The target is a bacterial transcription regulator, a PadR N-terminal domain-containing protein.

Target sequence: MKKPAAPLTPAVFHILLALADGPLHGYAIMQAVEESAGPTPPMGPGTIYGSLQRMEEAGLVKELPAPGDDRRRTFALQPAGRRALAGEAERLARLTALVRSKRLVPDEA

Starting nanobody, numbered sequentially along the chain: EVQLVESGGGLVQAGESLRLSCAASGSLGNILGMGWYRQPPGKQREGVAAIYFDDRTNYAESVKGRFAISKANAKNTVYLQMNSLRPEDTAVYYCKVVDDYGSYWGQGTQVTVSS

Co-folded model of the target and the binder:
């Protein structure tokens, strides 16, 4: 089976970005994602924790020890997650350069 | 294989102090976080304190100001300094270590605080 170099979903990208500077608990992740991605579409707790679970299964992040209840669940980037974020950053840079090389024409009715 | 060796538990009187140690050895990756949990008699295991690779710490409210978590990176060791112990701190204390490959638990050490 061939491992594709698929783009990251917006949720995965922004969660990885939020964790780039160190571990965060889920509420802090949601705040960081809202700041970097904006509120539309909203990424509520279900979407964020669902994404974190899938990302942990994929080896991109890891849940860390934490005192307290489920609201304090804390996550950190794994090396594979850091590589995925860097790869997506390179892809976005190439796409941005391509877009800028085309003179955009306003949409006509 | 990863092994965690806990030490420092015992029987003490209320108001006294204990220091727990947990040394991790074996085929460890990069340690991302370490922590202490406890299971009081007849209750579920609960988180007590955690320390992360960037030295940030978190504590349960019930132990803030009395317990201090620390680590020695060169020894892959986490410590829990427990001051002003109370009978309600009586529990089996477990260390947990998370590295970039997995998470690991110690077998536990008994702490008993008598009044």
């Amino acid at each position: 089976m061939k491992k594709p170099a698929a783009p990251l979903t917006p949720a995965v990208f922004h969660i990885l970005l939020a964790l780039a500077d160190g571990p965060l608990h889920g509420y802090a992740i949601m705040q960081a994602v809202e700041e970097s991605a904006g509120p539309t579409p909203p990424m509520g707790p279900g979407t964020i924790y669902g994404s974190l679970q899938r990302m942990e299964e994929a080896g991109l992040v890891k849940e860390l020890p934490a005192p307290g209840d489920d609201r304090r669940r804390t996550f950190a980037l794994q090396p594979a997650g850091r590589r995925a974020l860097a790869g997506e950053a390179e892809r976005l840079a190439r796409l941005t350069a391509l877009v800028r090389s085309k003179r955009l024409v306003p949409d006509e009715a | 294989e990863v092994q965690l060796v806990e030490s420092g538990g015992g029987l003490v009187q209320a108001g006294e102090s204990l220091r727990l140690s947990c040394a991790a050895s074996g085929s460890l990756g990069n340690i991302l976080g370490m922590g202490w949990y406890r299971q009081p008699p007849g209750k579920q295991r609960e988180g007590v304190a955690a320390i992360y690779f960037d030295d940030r710490t978190n504590y349960a409210e019930s132990v803030k100001g009395r317990f201090a978590i620390s680590k020695a990176n060169a020894k892959n060791t986490v410590y829990l300094q427990m001051n002003s112990l109370r009978p309600e701190d009586t529990a089996v204390y477990y260390c947990k270590v998370v590295d970039d490959y997995g998470s690991y638990w110690g077998q536990g050490t008994q702490v008993t605080v008598s009044s």

All structures and outcomes are computed rather than measured, with each effect judged by comparing predicted interfaces.

Owing to D100F, the complex is predicted to weaken. The binder's Asp100, in CDR3, rests against target Pro79 and makes a backbone hydrogen bond to target Gln78. A backbone bond needs no particular side chain, so the trouble may be the bulk of the phenyl ring, though the variant cannot be placed reliably enough to tell. The starting design remains the current lead.

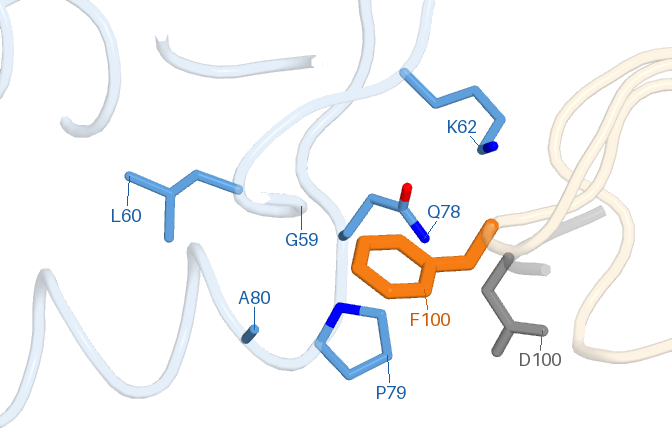
D100F laid onto the earlier pose near target Gln78 and Pro79, with the old side chain gray, the new one orange and target residues blue. Throughout, dashed lines are the polar contacts of just the one model drawn; a bond that most other predictions lack is treated as absent in the text.

By the model's reckoning, the F53Y variant is a stronger binder than the current lead. This CDR2 residue lies against target Pro23 both before and after. Aromatic rings suit the flat face of proline, and tyrosine keeps that pairing while adding a hydroxyl, although no new contact explains the gain at this stage. F53Y is carried forward.

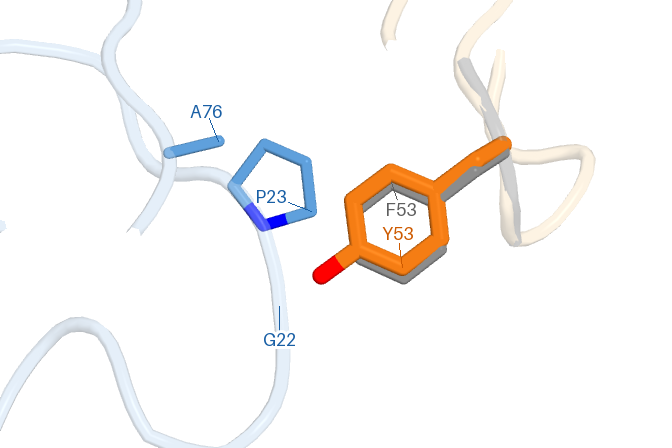
F53Y beside target Gly22, Pro23 and Ala76.

Once D54Y+K96L is made, the binder is expected to grip the target far more loosely than the current lead does. Asp54 in CDR2 only grazes target Asp21, Gly22 and Pro23, while Lys96 in CDR3 presses on target Pro65. Both mutations trade a charge for a more hydrophobic side chain. No dependable binding arrangement emerges, and either could be responsible.

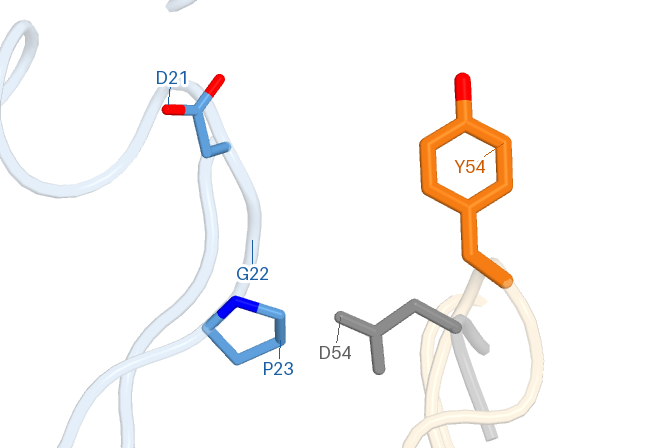
D54Y beside target Asp21, Gly22 and Pro23.

For N58D, the predicted consequence for complex formation is a large loss. Asn58 in CDR2 sits against target Pro67, whereas the variant has no trustworthy placement. Aspartate is nearly the same shape as asparagine, which suggests that the added negative charge is unwelcome in this version of the binder.

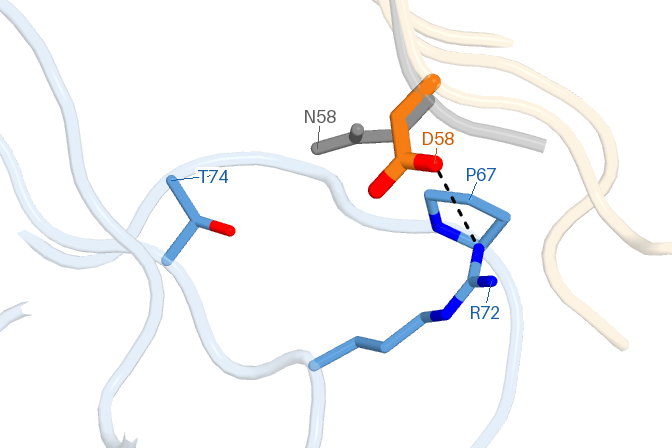
N58D with target Pro67, Arg72 and Thr74.

If the binder undergoes G35R, its complex with the target is predicted to form far less readily. Gly35 in CDR1 lies just within reach of target Pro65, around which the binder's Tyr37, Ala50, Lys96 and Val98 already gather. Arginine probably finds no room there, though its own contacts are uncertain.

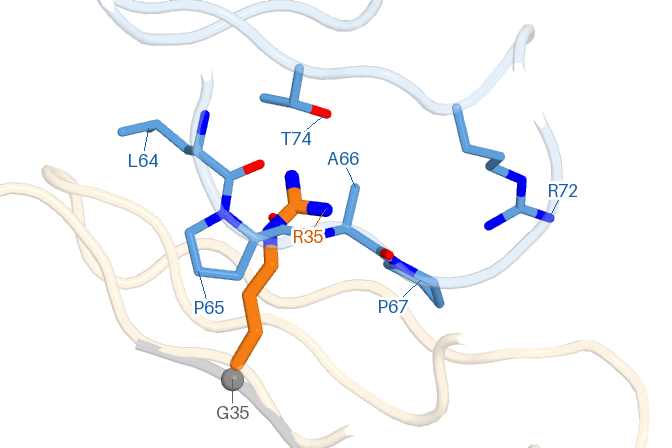
G35R laid onto the earlier pose, near target Leu64, Pro65, Ala66 and Pro67.

Owing to D54N+N58D, the modelled complex strengthens. Asn54 skims target Asp21, Gly22 and Pro23 as its predecessor did, and Asp58 keeps the contact with target Pro67. Elsewhere, binder Gly47 gains a backbone-to-backbone hydrogen bond with target Gly68.

N58D alone was strongly unfavorable, so D54N changes how it is tolerated. A plausible reason is that the pair moves a negative charge away from target Asp21 and toward target Arg72 without altering the net charge. D54N is not tested alone, so its separate value is unknown. Both mutations enter the current lead.

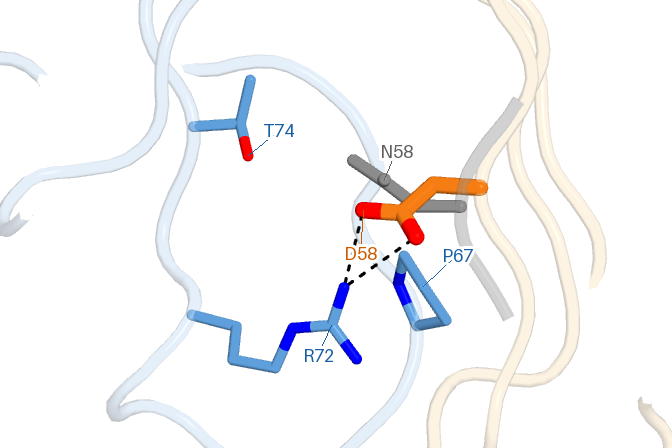
N58D, from the D54N+N58D design, with target Pro67, Arg72 and Thr74.

The model rates the Y52R variant a weaker binder than the current lead. Tyr52 in CDR2 touches target Pro23, Leu64 and Thr74 and hydrogen-bonds to the backbone of target Pro65. With arginine, the binder docks differently: Arg52 forms a salt bridge with target Glu34, meets target Pro41 and Pro45, and bonds to the backbone of target Met43. These contacts apparently cannot replace those of the original site, where one ring spans several target segments.

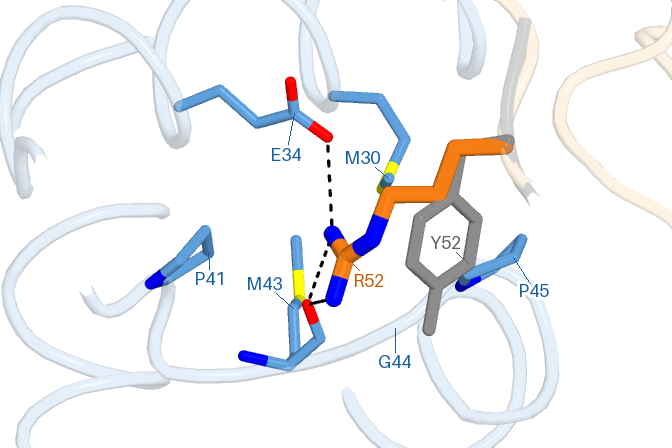
Y52R with the old binder laid onto the new pose, near target Glu34, Pro41, Met43 and Pro45.

With G35E+Y101H in place, the binder is predicted to hold the target more loosely than the current lead does. Previously, Gly35 only brushed target Pro65, as Tyr101 in CDR3 did target Lys62. Now the binder shifts, with Glu35 against target Pro45 and bonded to the backbone of target Gly46, and His101 against target Arg71 and Arg72. Crowding at position 35 would fit both this result and G35R, but the histidine may contribute.

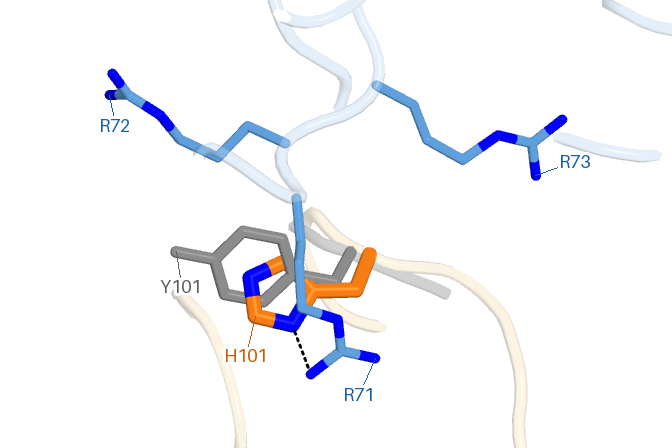
Y101H with the old binder laid onto the new pose, near target Arg71, Arg72 and Arg73.

The computed effect of G33V+V98W on complex formation is a large loss. Gly33 in CDR1 lightly touches target Leu64 and Pro65, and Val98 in CDR3 nestles against both of those and target Lys62. The two mutations add bulk over the same short stretch and may overfill it, but the variant's position is too uncertain to confirm this.

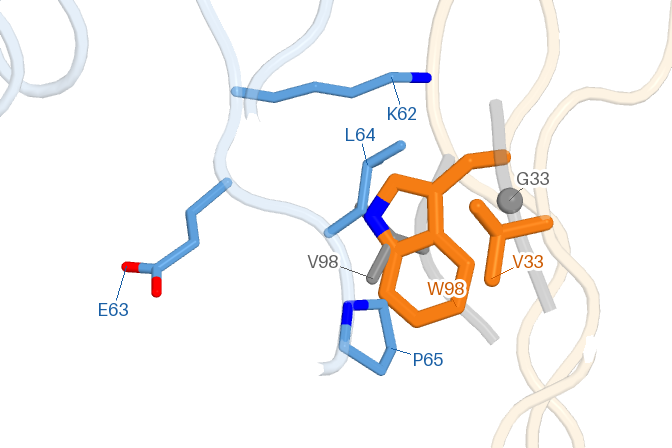
G33V+V98W beside target Lys62, Glu63, Leu64 and Pro65.

If the binder takes on G33T+Y52K, the complex is expected to form much less readily. Threonine adds a branched side chain where Gly33 approached target Leu64 and Pro65. Lysine replaces the broad, well-connected ring of Tyr52 with a flexible charged chain. Either change could explain why no convincing docking is found.

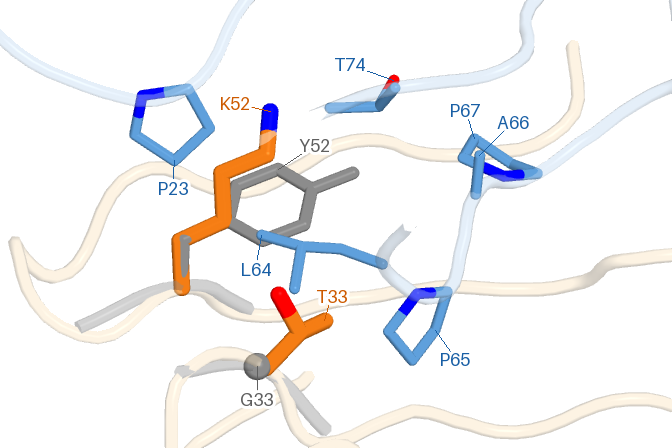
G33T+Y52K laid onto the earlier pose, near target Pro23, Leu64, Pro65 and Thr74.

Owing to L32S+D58Y, the predicted complex weakens sharply. In the current lead, Leu32 in CDR1 leans on target Lys62 and Leu64, and Asp58 on target Pro67. Serine gives up nonpolar surface, while tyrosine removes a charge and adds a large ring. The new contacts are unresolved, and the two effects cannot be separated.

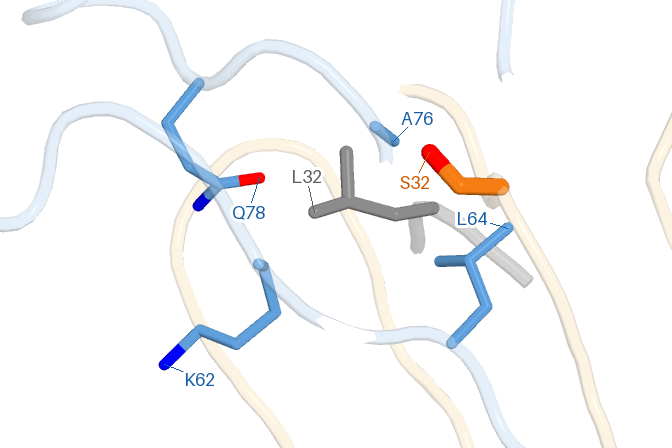
L32S with target Lys62, Leu64, Ala76 and Gln78.

By the model's estimate, the L32G+D99P variant is about as good a binder as the current lead. Gly32 retains only a faint contact with target Leu64, and Pro99 in CDR3 stays at the fringe of target Lys62, like Asp99 before it. Binder Gly102 gains a backbone hydrogen bond to that lysine, which may offset the lost packing. Leu32 is thus dispensable in this combination, but neither mutation is kept.

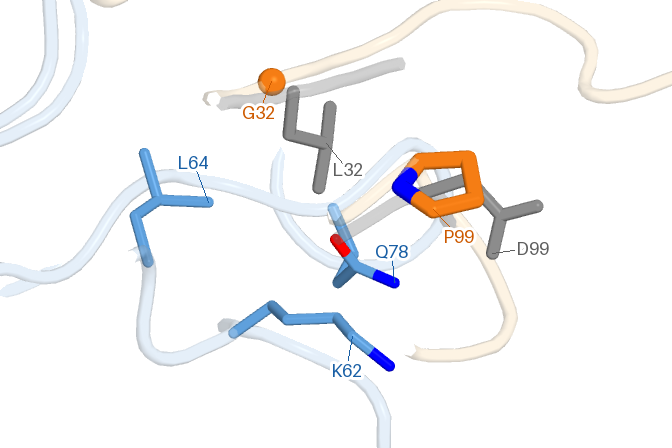
L32G+D99P near target Lys62, Leu64 and Gln78.

Once G33L+D58N is made, the predicted grip is far looser than that of the current lead. Leucine adds bulk beside target Leu64 and Pro65, and binder position 58, next to target Pro67, returns to asparagine. The variant has no well-defined placement. Each design that enlarges Gly33 has fared badly, suggesting tight space, although each also carries a second mutation.

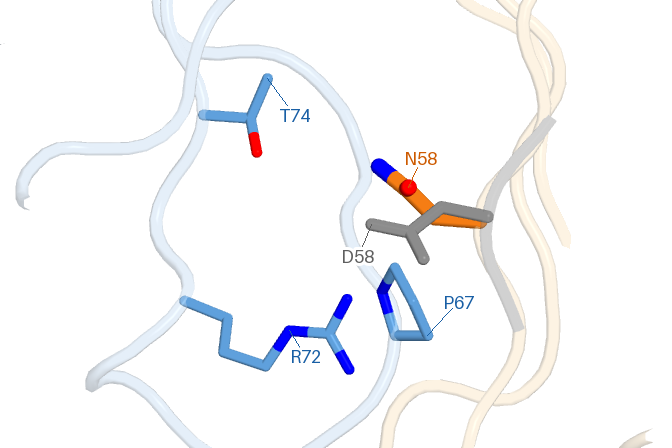
D58N laid onto the earlier pose, near target Pro67, Arg72 and Thr74.

For R56K+D100T, the predicted consequence for complex formation is a gain. Arg56 in CDR2 hydrogen-bonded to the backbone of target Pro23, which Lys56 hardly reaches. Thr100 keeps the backbone bond to target Gln78 and restores packing against target Pro79, which Asp100 made at the start but no longer makes in the current lead. Compact, partly nonpolar threonine may suit that proline better than charged aspartate or bulky phenylalanine, though neither mutation is tested alone. Both are carried forward.

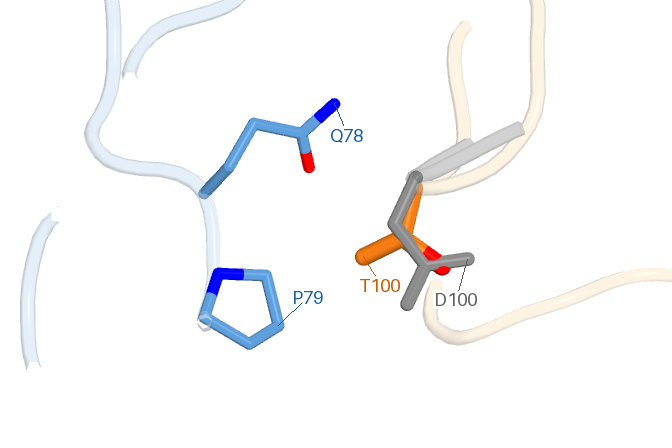
D100T beside target Gln78 and Pro79.

If the binder undergoes Y53R+Y59V, the modelled complex forms less readily. In the current lead, Tyr53 both covers target Pro23 and hydrogen-bonds to target Arg82. Arg53 makes no lasting contact, and its positive charge may be repelled by that target arginine. Position 59, also in CDR2, is marginal to target Pro67 with either side chain. The contacts point toward position 53 without ruling out a role for Y59V.

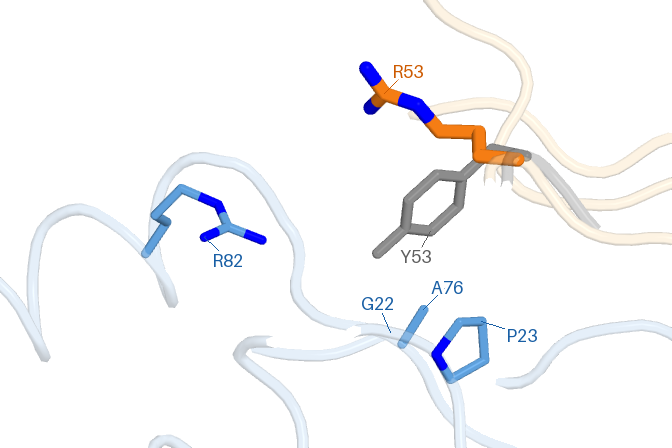
Y53R with target Gly22, Pro23, Ala76 and Arg82.

With N30D, the complex is predicted to stay about as stable as before. Neither asparagine nor aspartate at this CDR1 position has a persistent contact with the target, which probably explains the indifference. The mutation is not kept.

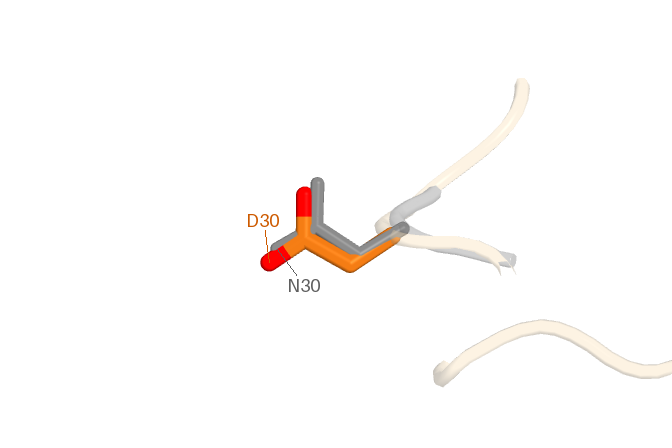
N30D in close-up, with no target residue near enough to appear.

The best design overall carries F53Y+D54N+R56K+N58D+D100T. It has a confidently modelled interface and is predicted to bind far better than the starting nanobody.

Final sequence: EVQLVESGGGLVQAGESLRLSCAASGSLGNILGMGWYRQPPGKQREGVAAIYYNDKTDYAESVKGRFAISKANAKNTVYLQMNSLRPEDTAVYYCKVVDTYGSYWGQGTQVTVSS

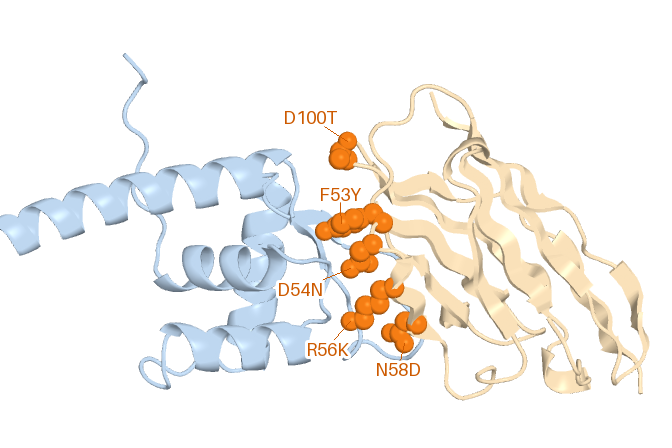
The final complex, with the target pale blue, the binder pale orange and the side chains that differ from the start as orange spheres.

The predictions favor a binder that fits closely around the target's stretch from Lys62 to Pro67. The binder's framework Tyr37, together with Ala50, Lys96 and Val98, surrounds target Pro65, while Leu32 and Val98 offer nonpolar surface to target Lys62 and Leu64. Tyrosines suit binder positions 37 and 52, where they combine packing with hydrogen bonds to the target's loop backbone.

Around that center, the predictions favor tyrosine at binder position 53, reaching target Pro23 and Arg82. They favor aspartate at 58, which forms a salt bridge with target Arg72 in the final complex, when it is paired with neutral asparagine at 54. Compact threonine at 100, introduced along with lysine at 56, fits beside target Gln78 and Pro79.

The predictions argue against arginine at binder positions 35 and 52, phenylalanine at 100, and aspartates at both 54 and 58. Less certainly, because the evidence comes from paired mutations, they also discourage enlarging Gly33 or Val98 and placing a positive charge at 53.